Biochemist: The target is the bacterial transcription elongation factor GreB: MSKAFTKETDHEEEDEVQEASLPKGLKNYMTLQGYQTLRQELEHLVKVERPEVVSVVSWAASNGDRSENGDYIYGKKRLREIDRRMRFLTKRLEMAEVIDPSKQPNRDQIFFGATVLYENQEGVETEVTIVGIDEADPLNGKISWISPVAKALLKAHEGDSVNLITPSGPQELLILEVRYPER

The starting design is a 65-residue minibinder: EDFGNFEVADKAITEAYVIFFDKTQAGEDEKALEKLQKMLKKVEGKNEEATEDVRLLIKTLLKKR

Predicted starting complex, target first:
């Protein structure tokens, strides 16, 4: 007869917990667009995806199909993933300090929500948008306001040069353009 | 409602999040807390997953106070 060892393995797989809280003292700044996007994701999970998966799992449990255990097991796994994401979004959205970048009056100075075009010493141009931690998407140019690049850029003006400290040494960045969404 | 039935109990989880989401968006955190506390009494001892989620949502609201 099997013992309790199987239960411990299941708990370990379920314990991949997303951090719902932020590092101590850190503000959860979020752009208005980011807030709206994450709220829409939460609403979709709650009102659309979860009910659909529940229906599939209920059907599998009641049907007597030979593949019933597979569909039931995978459906229950998907429910746990959905619930984990719902819990995370719920806490992060409740903590959010929402900022609308379109209302920024000092549009040539870099603050939260700015889109910045800058050039390194080799003449390579990069465009980034400074966003909240939960909106970061570096592959699409969205960097967290607490990232090293964002920290180097914040409070600087269009036309300024700033220093970015990298593992390979300091780099000078020339700020070519600062932009905010139109109202 | 029979919260021991899988479909009914998992619909309770959905309802709990809808209450939490809609009420906190409307600034009605105390109403959300009241509804969730009543829901907790209905699901405790009948469905562990629903109980866990309702407890989490209640804890979240109490922490905001």
């Amino acid at each position: 007869m099997s013992k309790a060892f199987t239960k411990e393995t299941d708990h370990e797989e379920e314990d991949e917990v997303q951090e719902a809280s932020l590092p101590k003292g850190l503000k959860n700044y979020m752009t208005l667009q980011g807030y709206q996007t994450l709220r829409q994701e939460l609403e979709h999970l709650v009102k659309v995806e979860r009910p659909e998966v529940v229906s599939v799992v209920s059907w599998a449990a009641s049907n007597g199909d030979r593949s019933e255990n597979g569909d039931y097991i995978y459906g229950k796994k998907r429910l746990r993933e959905i619930d984990r994401r719902m819990r995370f979004l719920t806490k992060r959205l409740e903590m959010a300090e929402v900022i609308d970048p379109s209302k920024q009056p000092n549009r040539d100075q870099i603050f939260f929500g700015a889109t910045v075009l800058y050039e390194n010493q080799e003449g390579v141009e990069t465009e980034v948008t400074i966003v909240g931690i939960d909106e970061a998407d570096p592959l699409n140019g969205k960097i967290s306001w607490i990232s090293p690049v964002a920290k180097a850029l914040l409070k600087a003006h269009e036309g300024d040069s700033v220093n970015l400290i990298t593992p390979s040494g300091p780099q000078e960045l020339l700020i070519l353009e600062v932009r905010y969404p139109e109202r | 409602e029979d919260f021991g039935n899988f479909e009914v109990a998992d619909k309770a989880i959905t309802e709990a999040y809808v209450i939490f989401f809609d009420k906190t968006q409307a600034g009605e955190d105390e109403k959300a807390l009241e509804k969730l506390q009543k829901m907790l009494k209905k699901v405790e001892g009948k469905n562990e997953e629903a109980t866990e989620d309702v407890r989490l949502l209640i804890k979240t609201l109490l922490k905001k106070r």

Where do they meet?

Structural biologist: On a helical surface of GreB, where hydrophobic residues such as Val46, Val54, Leu79 and Met86 lie among charged ones, including Arg39, Lys47, Arg50 and Arg87. Helix 1 of the binder lays Phe6, Asp10, Ile13, Tyr17 and Phe21 along it, while helix 3 brings Asp53 and Leu56 to the target's Arg87. All the structures and binding effects here come from computation, not measurement.

Biochemist: Take the best design so far as the reference, beginning with the starting sequence. What does Q25M do in helix 1?

Structural biologist: It leaves predicted binding about the same. The binder's Gln25 only grazes the target's Arg39, whereas methionine rests against it. The closer contact brings no clear benefit, so glutamine stays.

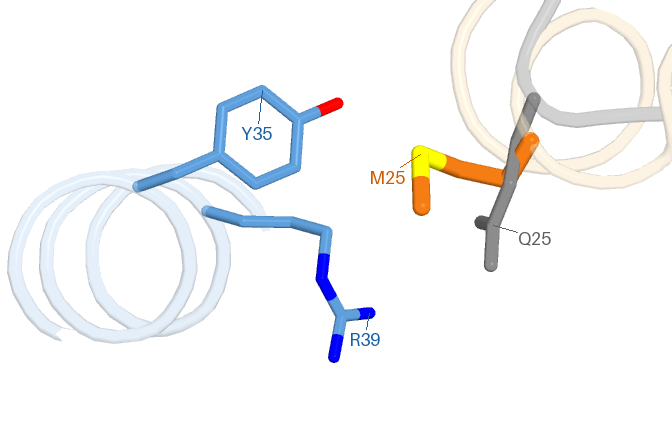
Q25M near the target's Tyr35 and Arg39, with the old side chain in gray, the new one in orange and target residues in blue. Dashes in these pictures mark polar contacts in a single prediction; the description keeps to bonds found in a majority of the models.

Biochemist: And an acid at that position, Q25E?

Structural biologist: That also comes out level in the prediction. The binder shifts, and the light touch on the target's Arg39 gives way to a close approach to its Glu43, another negative charge. Any repulsion seems to cost little, and the reference is unchanged.

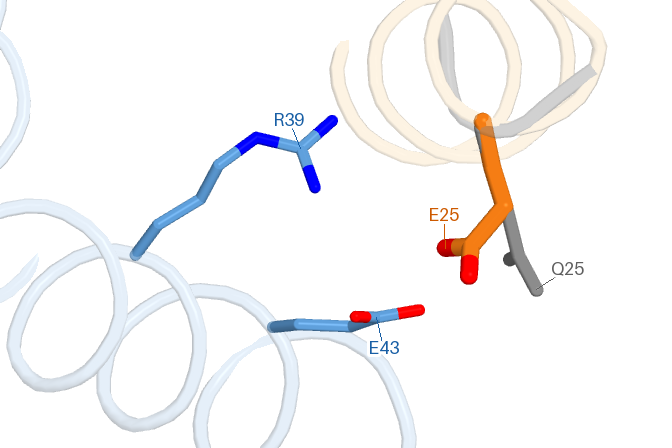
Q25E beside the target's Arg39 and Glu43, with the old binder laid onto the new pose.

Biochemist: What about L56F, in helix 3?

Structural biologist: This mutant is a far better predicted binder. Leu56 lies against the target's Arg87 and Lys91, and phenylalanine keeps those contacts while reaching Thr90. A broad ring plausibly covers the nonpolar parts of those side chains more fully. The binder also settles differently: its Glu7 meets the target's Ser58, its Thr14 meets Pro51, and its Asp10 forms a salt bridge with Lys76. Some of the gain may therefore arise along helix 1. L56F becomes the reference.

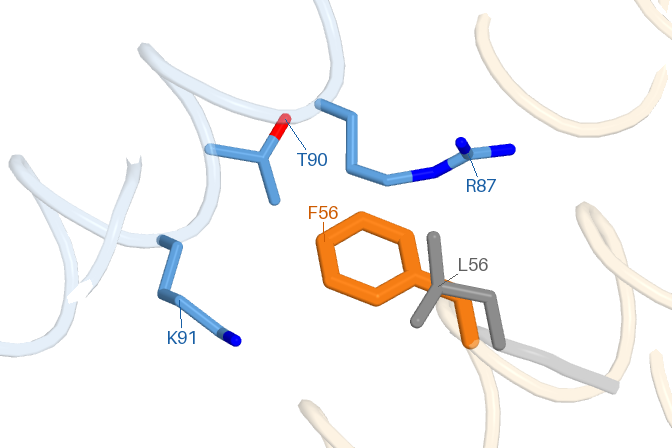
L56F with the target's Arg87, Thr90 and Lys91.

Biochemist: How does Y17W fare, in helix 1?

Structural biologist: It is predicted to improve binding. Tyr17 sits against the target's Val46 and Met86, and tryptophan extends from there to Arg87 and Thr90. The binder's Thr60 loses contact with the target's Glu94, but the larger ring's coverage apparently outweighs that. The reference is now L56F+Y17W.

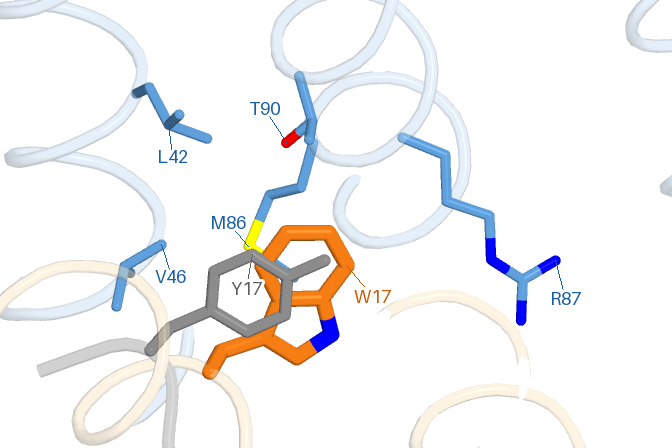
Y17W among the target's Leu42, Val46, Met86, Arg87 and Thr90.

Biochemist: What happens with K11H, on the same helix?

Structural biologist: It comes out far behind in the prediction. Lys11 leans on the target's Val54, which histidine hardly reaches. Lysine's long, flexible carbon chain may suit that valine better than a short polar ring does, though this alone hardly explains so large a drop. Lys11 stays.

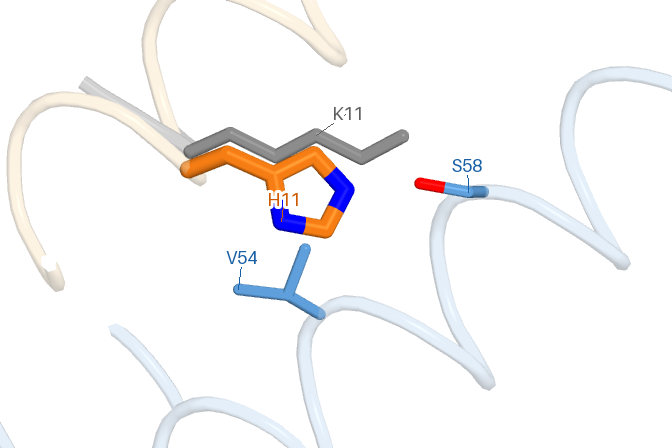
K11H near the target's Val54 and Ser58.

Biochemist: Back at position 25, what does Q25R do?

Structural biologist: It makes a poorer predicted binder and is set aside. Where glutamine brushes the target's Arg39, arginine forms a salt bridge with Glu43 but also approaches the positive Arg39 and Lys47. Since methionine and glutamate are tolerated, albeit in the starting design, repulsion from those basic neighbours is a reasonable explanation.

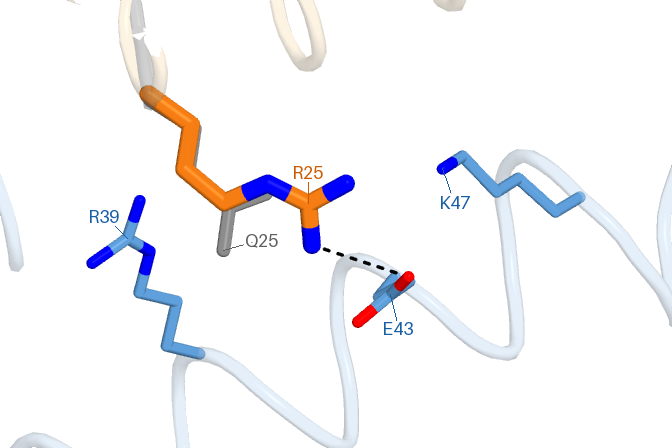
Q25R with the target's Arg39, Glu43 and Lys47.

Biochemist: And D22L, about a turn back along helix 1?

Structural biologist: That mutation is predicted to impair binding. The binder's Asp22 makes a salt bridge with the target's Lys47, while leucine has no charge and scarcely meets it. A charge pair seems to be lost with little packing in return, so Asp22 is retained.

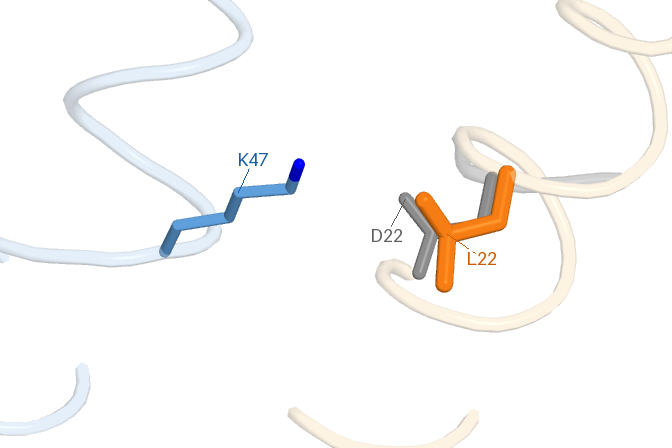
D22L beside the target's Lys47.

Biochemist: What if the ring in helix 3 gets a hydroxyl, with F56Y?

Structural biologist: Predicted binding hardly moves. Tyrosine still lies against the target's Arg87 and adds a hydrogen bond to its backbone, but gives up phenylalanine's packing against Thr90 and Lys91. The gain and loss may cancel. The reference keeps Phe56.

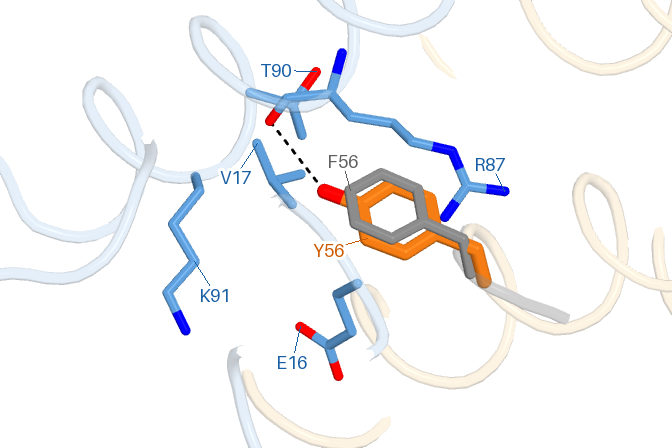
F56Y with target residues including Arg87, Thr90 and Lys91.

Biochemist: How about E7S, early in helix 1?

Structural biologist: It ties with the reference in the prediction. Glu7 rests against the target's Ser58, and the smaller serine hydrogen-bonds to it instead. That looks like an even trade, and it is not carried forward.

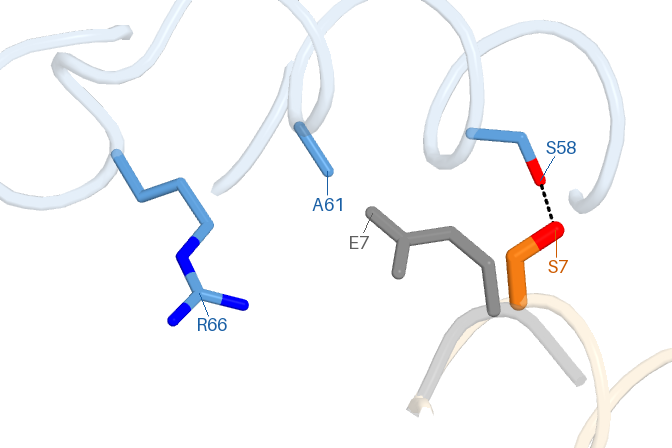
E7S near the target's Ser58, Ala61 and Arg66.

Biochemist: What comes of removing a charge in helix 3, with E48Q?

Structural biologist: No real change in predicted binding. Neither Glu48 nor its replacement holds a lasting contact with the target, which probably explains why the charge matters so little. Glutamate remains.

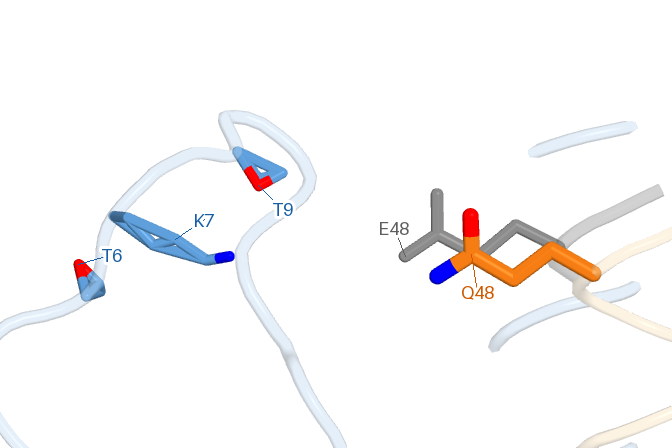
E48Q with the target's Thr6, Lys7 and Thr9.

Biochemist: And K59R, further along that helix?

Structural biologist: This mutant is about as good a predicted binder as the reference. The positive charge is preserved, and neither lysine nor arginine engages the target consistently, so Lys59 is left in place.

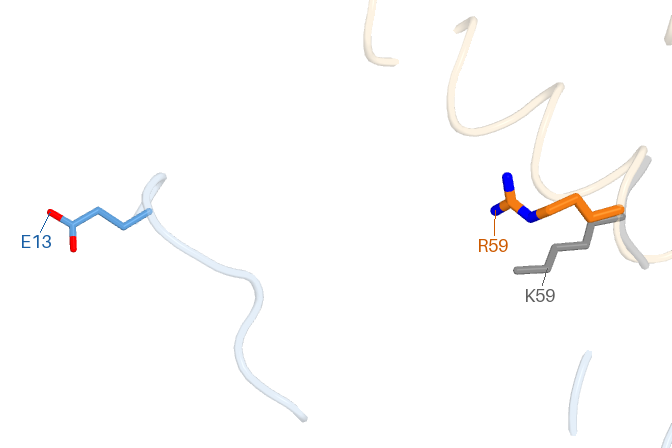
K59R with the target's Glu13.

Biochemist: What does shortening an acid in helix 3 do, as in E52D?

Structural biologist: The prediction is essentially unchanged. Glu52 only skims the target's Arg87, while Asp52 makes a hydrogen bond with it that involves the backbone. The added bond yields no evident advantage, and the reference stands.

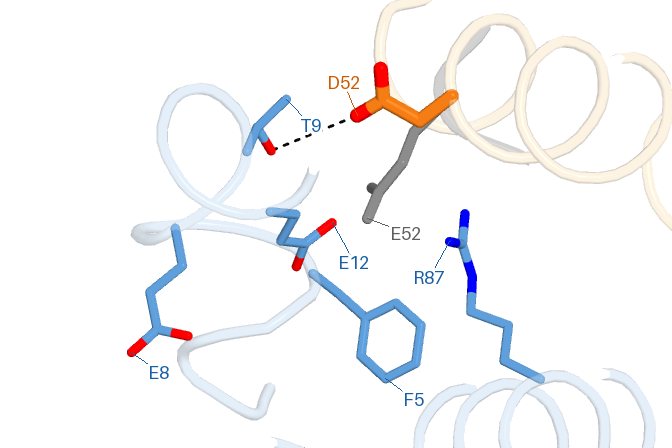
E52D with the target's Arg87, Phe5, Glu8, Thr9 and Glu12.

Biochemist: How does D10Q compare, back in helix 1?

Structural biologist: It comes out ahead in the prediction. Asp10 has salt bridges with the target's Arg50 and Lys76, a backbone hydrogen bond with Arg50, and contact with Val54. Glutamine gives up the salt bridges, keeps the rest, and adds hydrogen bonding to Arg50 and packing against Leu79. A longer, neutral amide may fit this partly hydrophobic spot better, since it is easier to withdraw from water than a charged group. The reference becomes L56F+Y17W+D10Q.

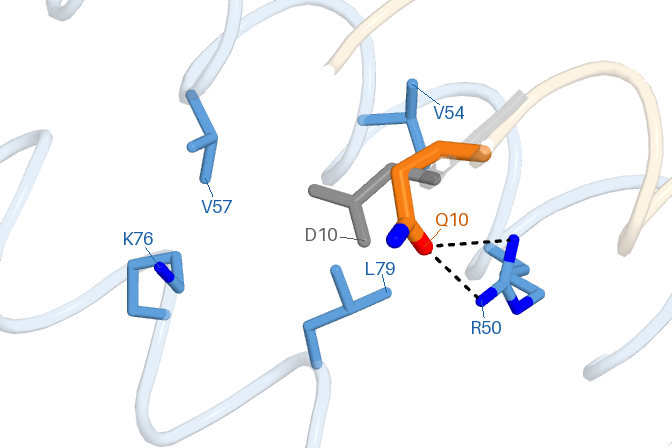
D10Q among the target's Arg50, Val54, Val57, Lys76 and Leu79.

Biochemist: On that background, what does E7H do?

Structural biologist: It is predicted neither to improve nor to impair binding appreciably. Histidine lies against the target's Ser58, as glutamate does, and hydrogen-bonds to it too. That bond may merely replace one with water. Glu7 stays.

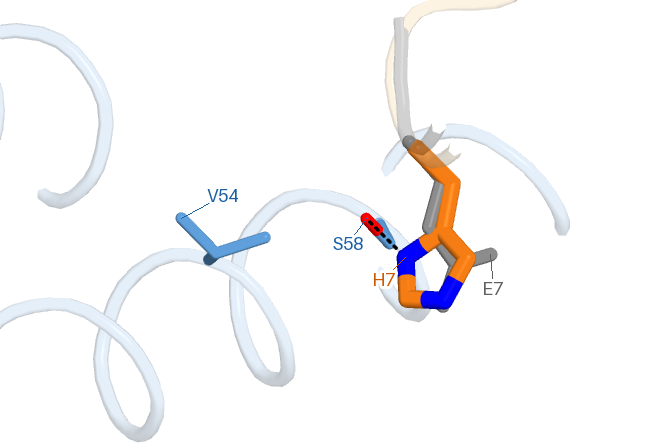
E7H beside the target's Val54 and Ser58.

Biochemist: And an amide there, E7N?

Structural biologist: Again the prediction is about level, so the reference holds. Asparagine trades packing against the target's Ser58 for a hydrogen bond. Elsewhere, the binder's Glu49 gains a salt bridge with the target's Arg50, while that arginine loses its backbone hydrogen bond with the binder's Gln10 and its hydrogen bond with Thr14. Thr14 also leaves the target's Pro51. Taken with serine and histidine, this suggests that position 7 accepts varied polar side chains.

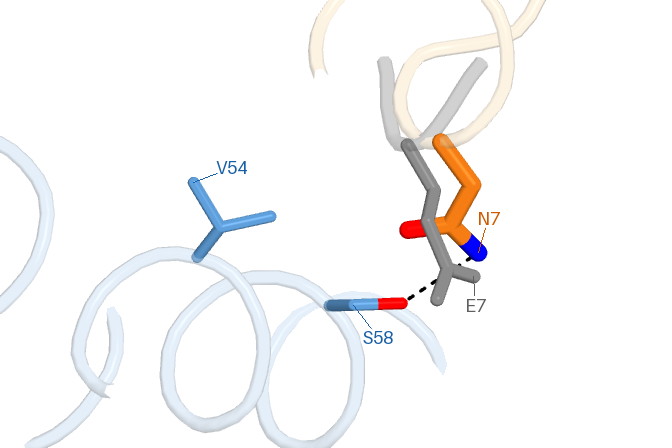
E7N beside the target's Val54 and Ser58.

Biochemist: Which design is best overall?

Structural biologist: L56F+Y17W+D10Q, a far better predicted binder than the start, with a confidently modelled interface. Its sequence is: EDFGNFEVAQKAITEAWVIFFDKTQAGEDEKALEKLQKMLKKVEGKNEEATEDVRFLIKTLLKKR

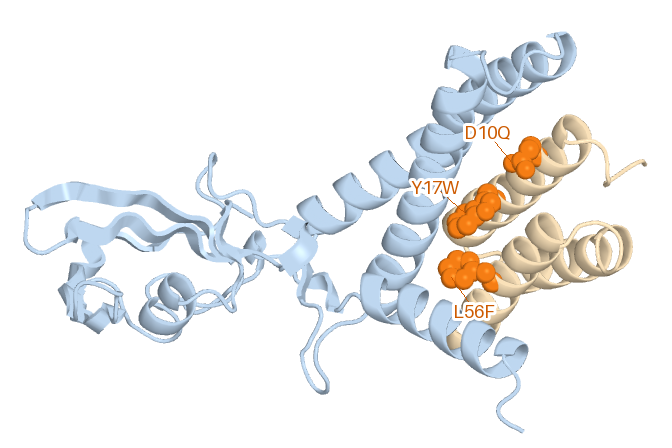
The whole final complex, with the target in pale blue, the binder in pale orange and the side chains changed by L56F+Y17W+D10Q as orange spheres.

Biochemist: So what does this target want from a binder?

Structural biologist: The predictions favor large aromatic rings around GreB's Arg87 and Thr90: tryptophan at binder position 17, which also covers the target's Val46 and Met86, and phenylalanine or tyrosine at 56. At position 10 they prefer glutamine to aspartate, apparently because it can bond to the target's Arg50 while packing against Val54 and Leu79.

They also favor keeping the binder's Lys11 against the target's Val54, and its Asp22 paired with Lys47. The binder's Phe6, Ile13 and Phe21 supply further packing, and its Asp53 a salt bridge, though no mutant tests them. Binder positions 7, 48, 52 and 59 tolerate the polar replacements considered here.

The changes to avoid, going by the predictions, are histidine at 11, leucine at 22 and arginine at 25, where the target's positive charges lie close by. On this surface, broader packing from the right positions appears to count for more than simply adding a hydrogen bond or salt bridge.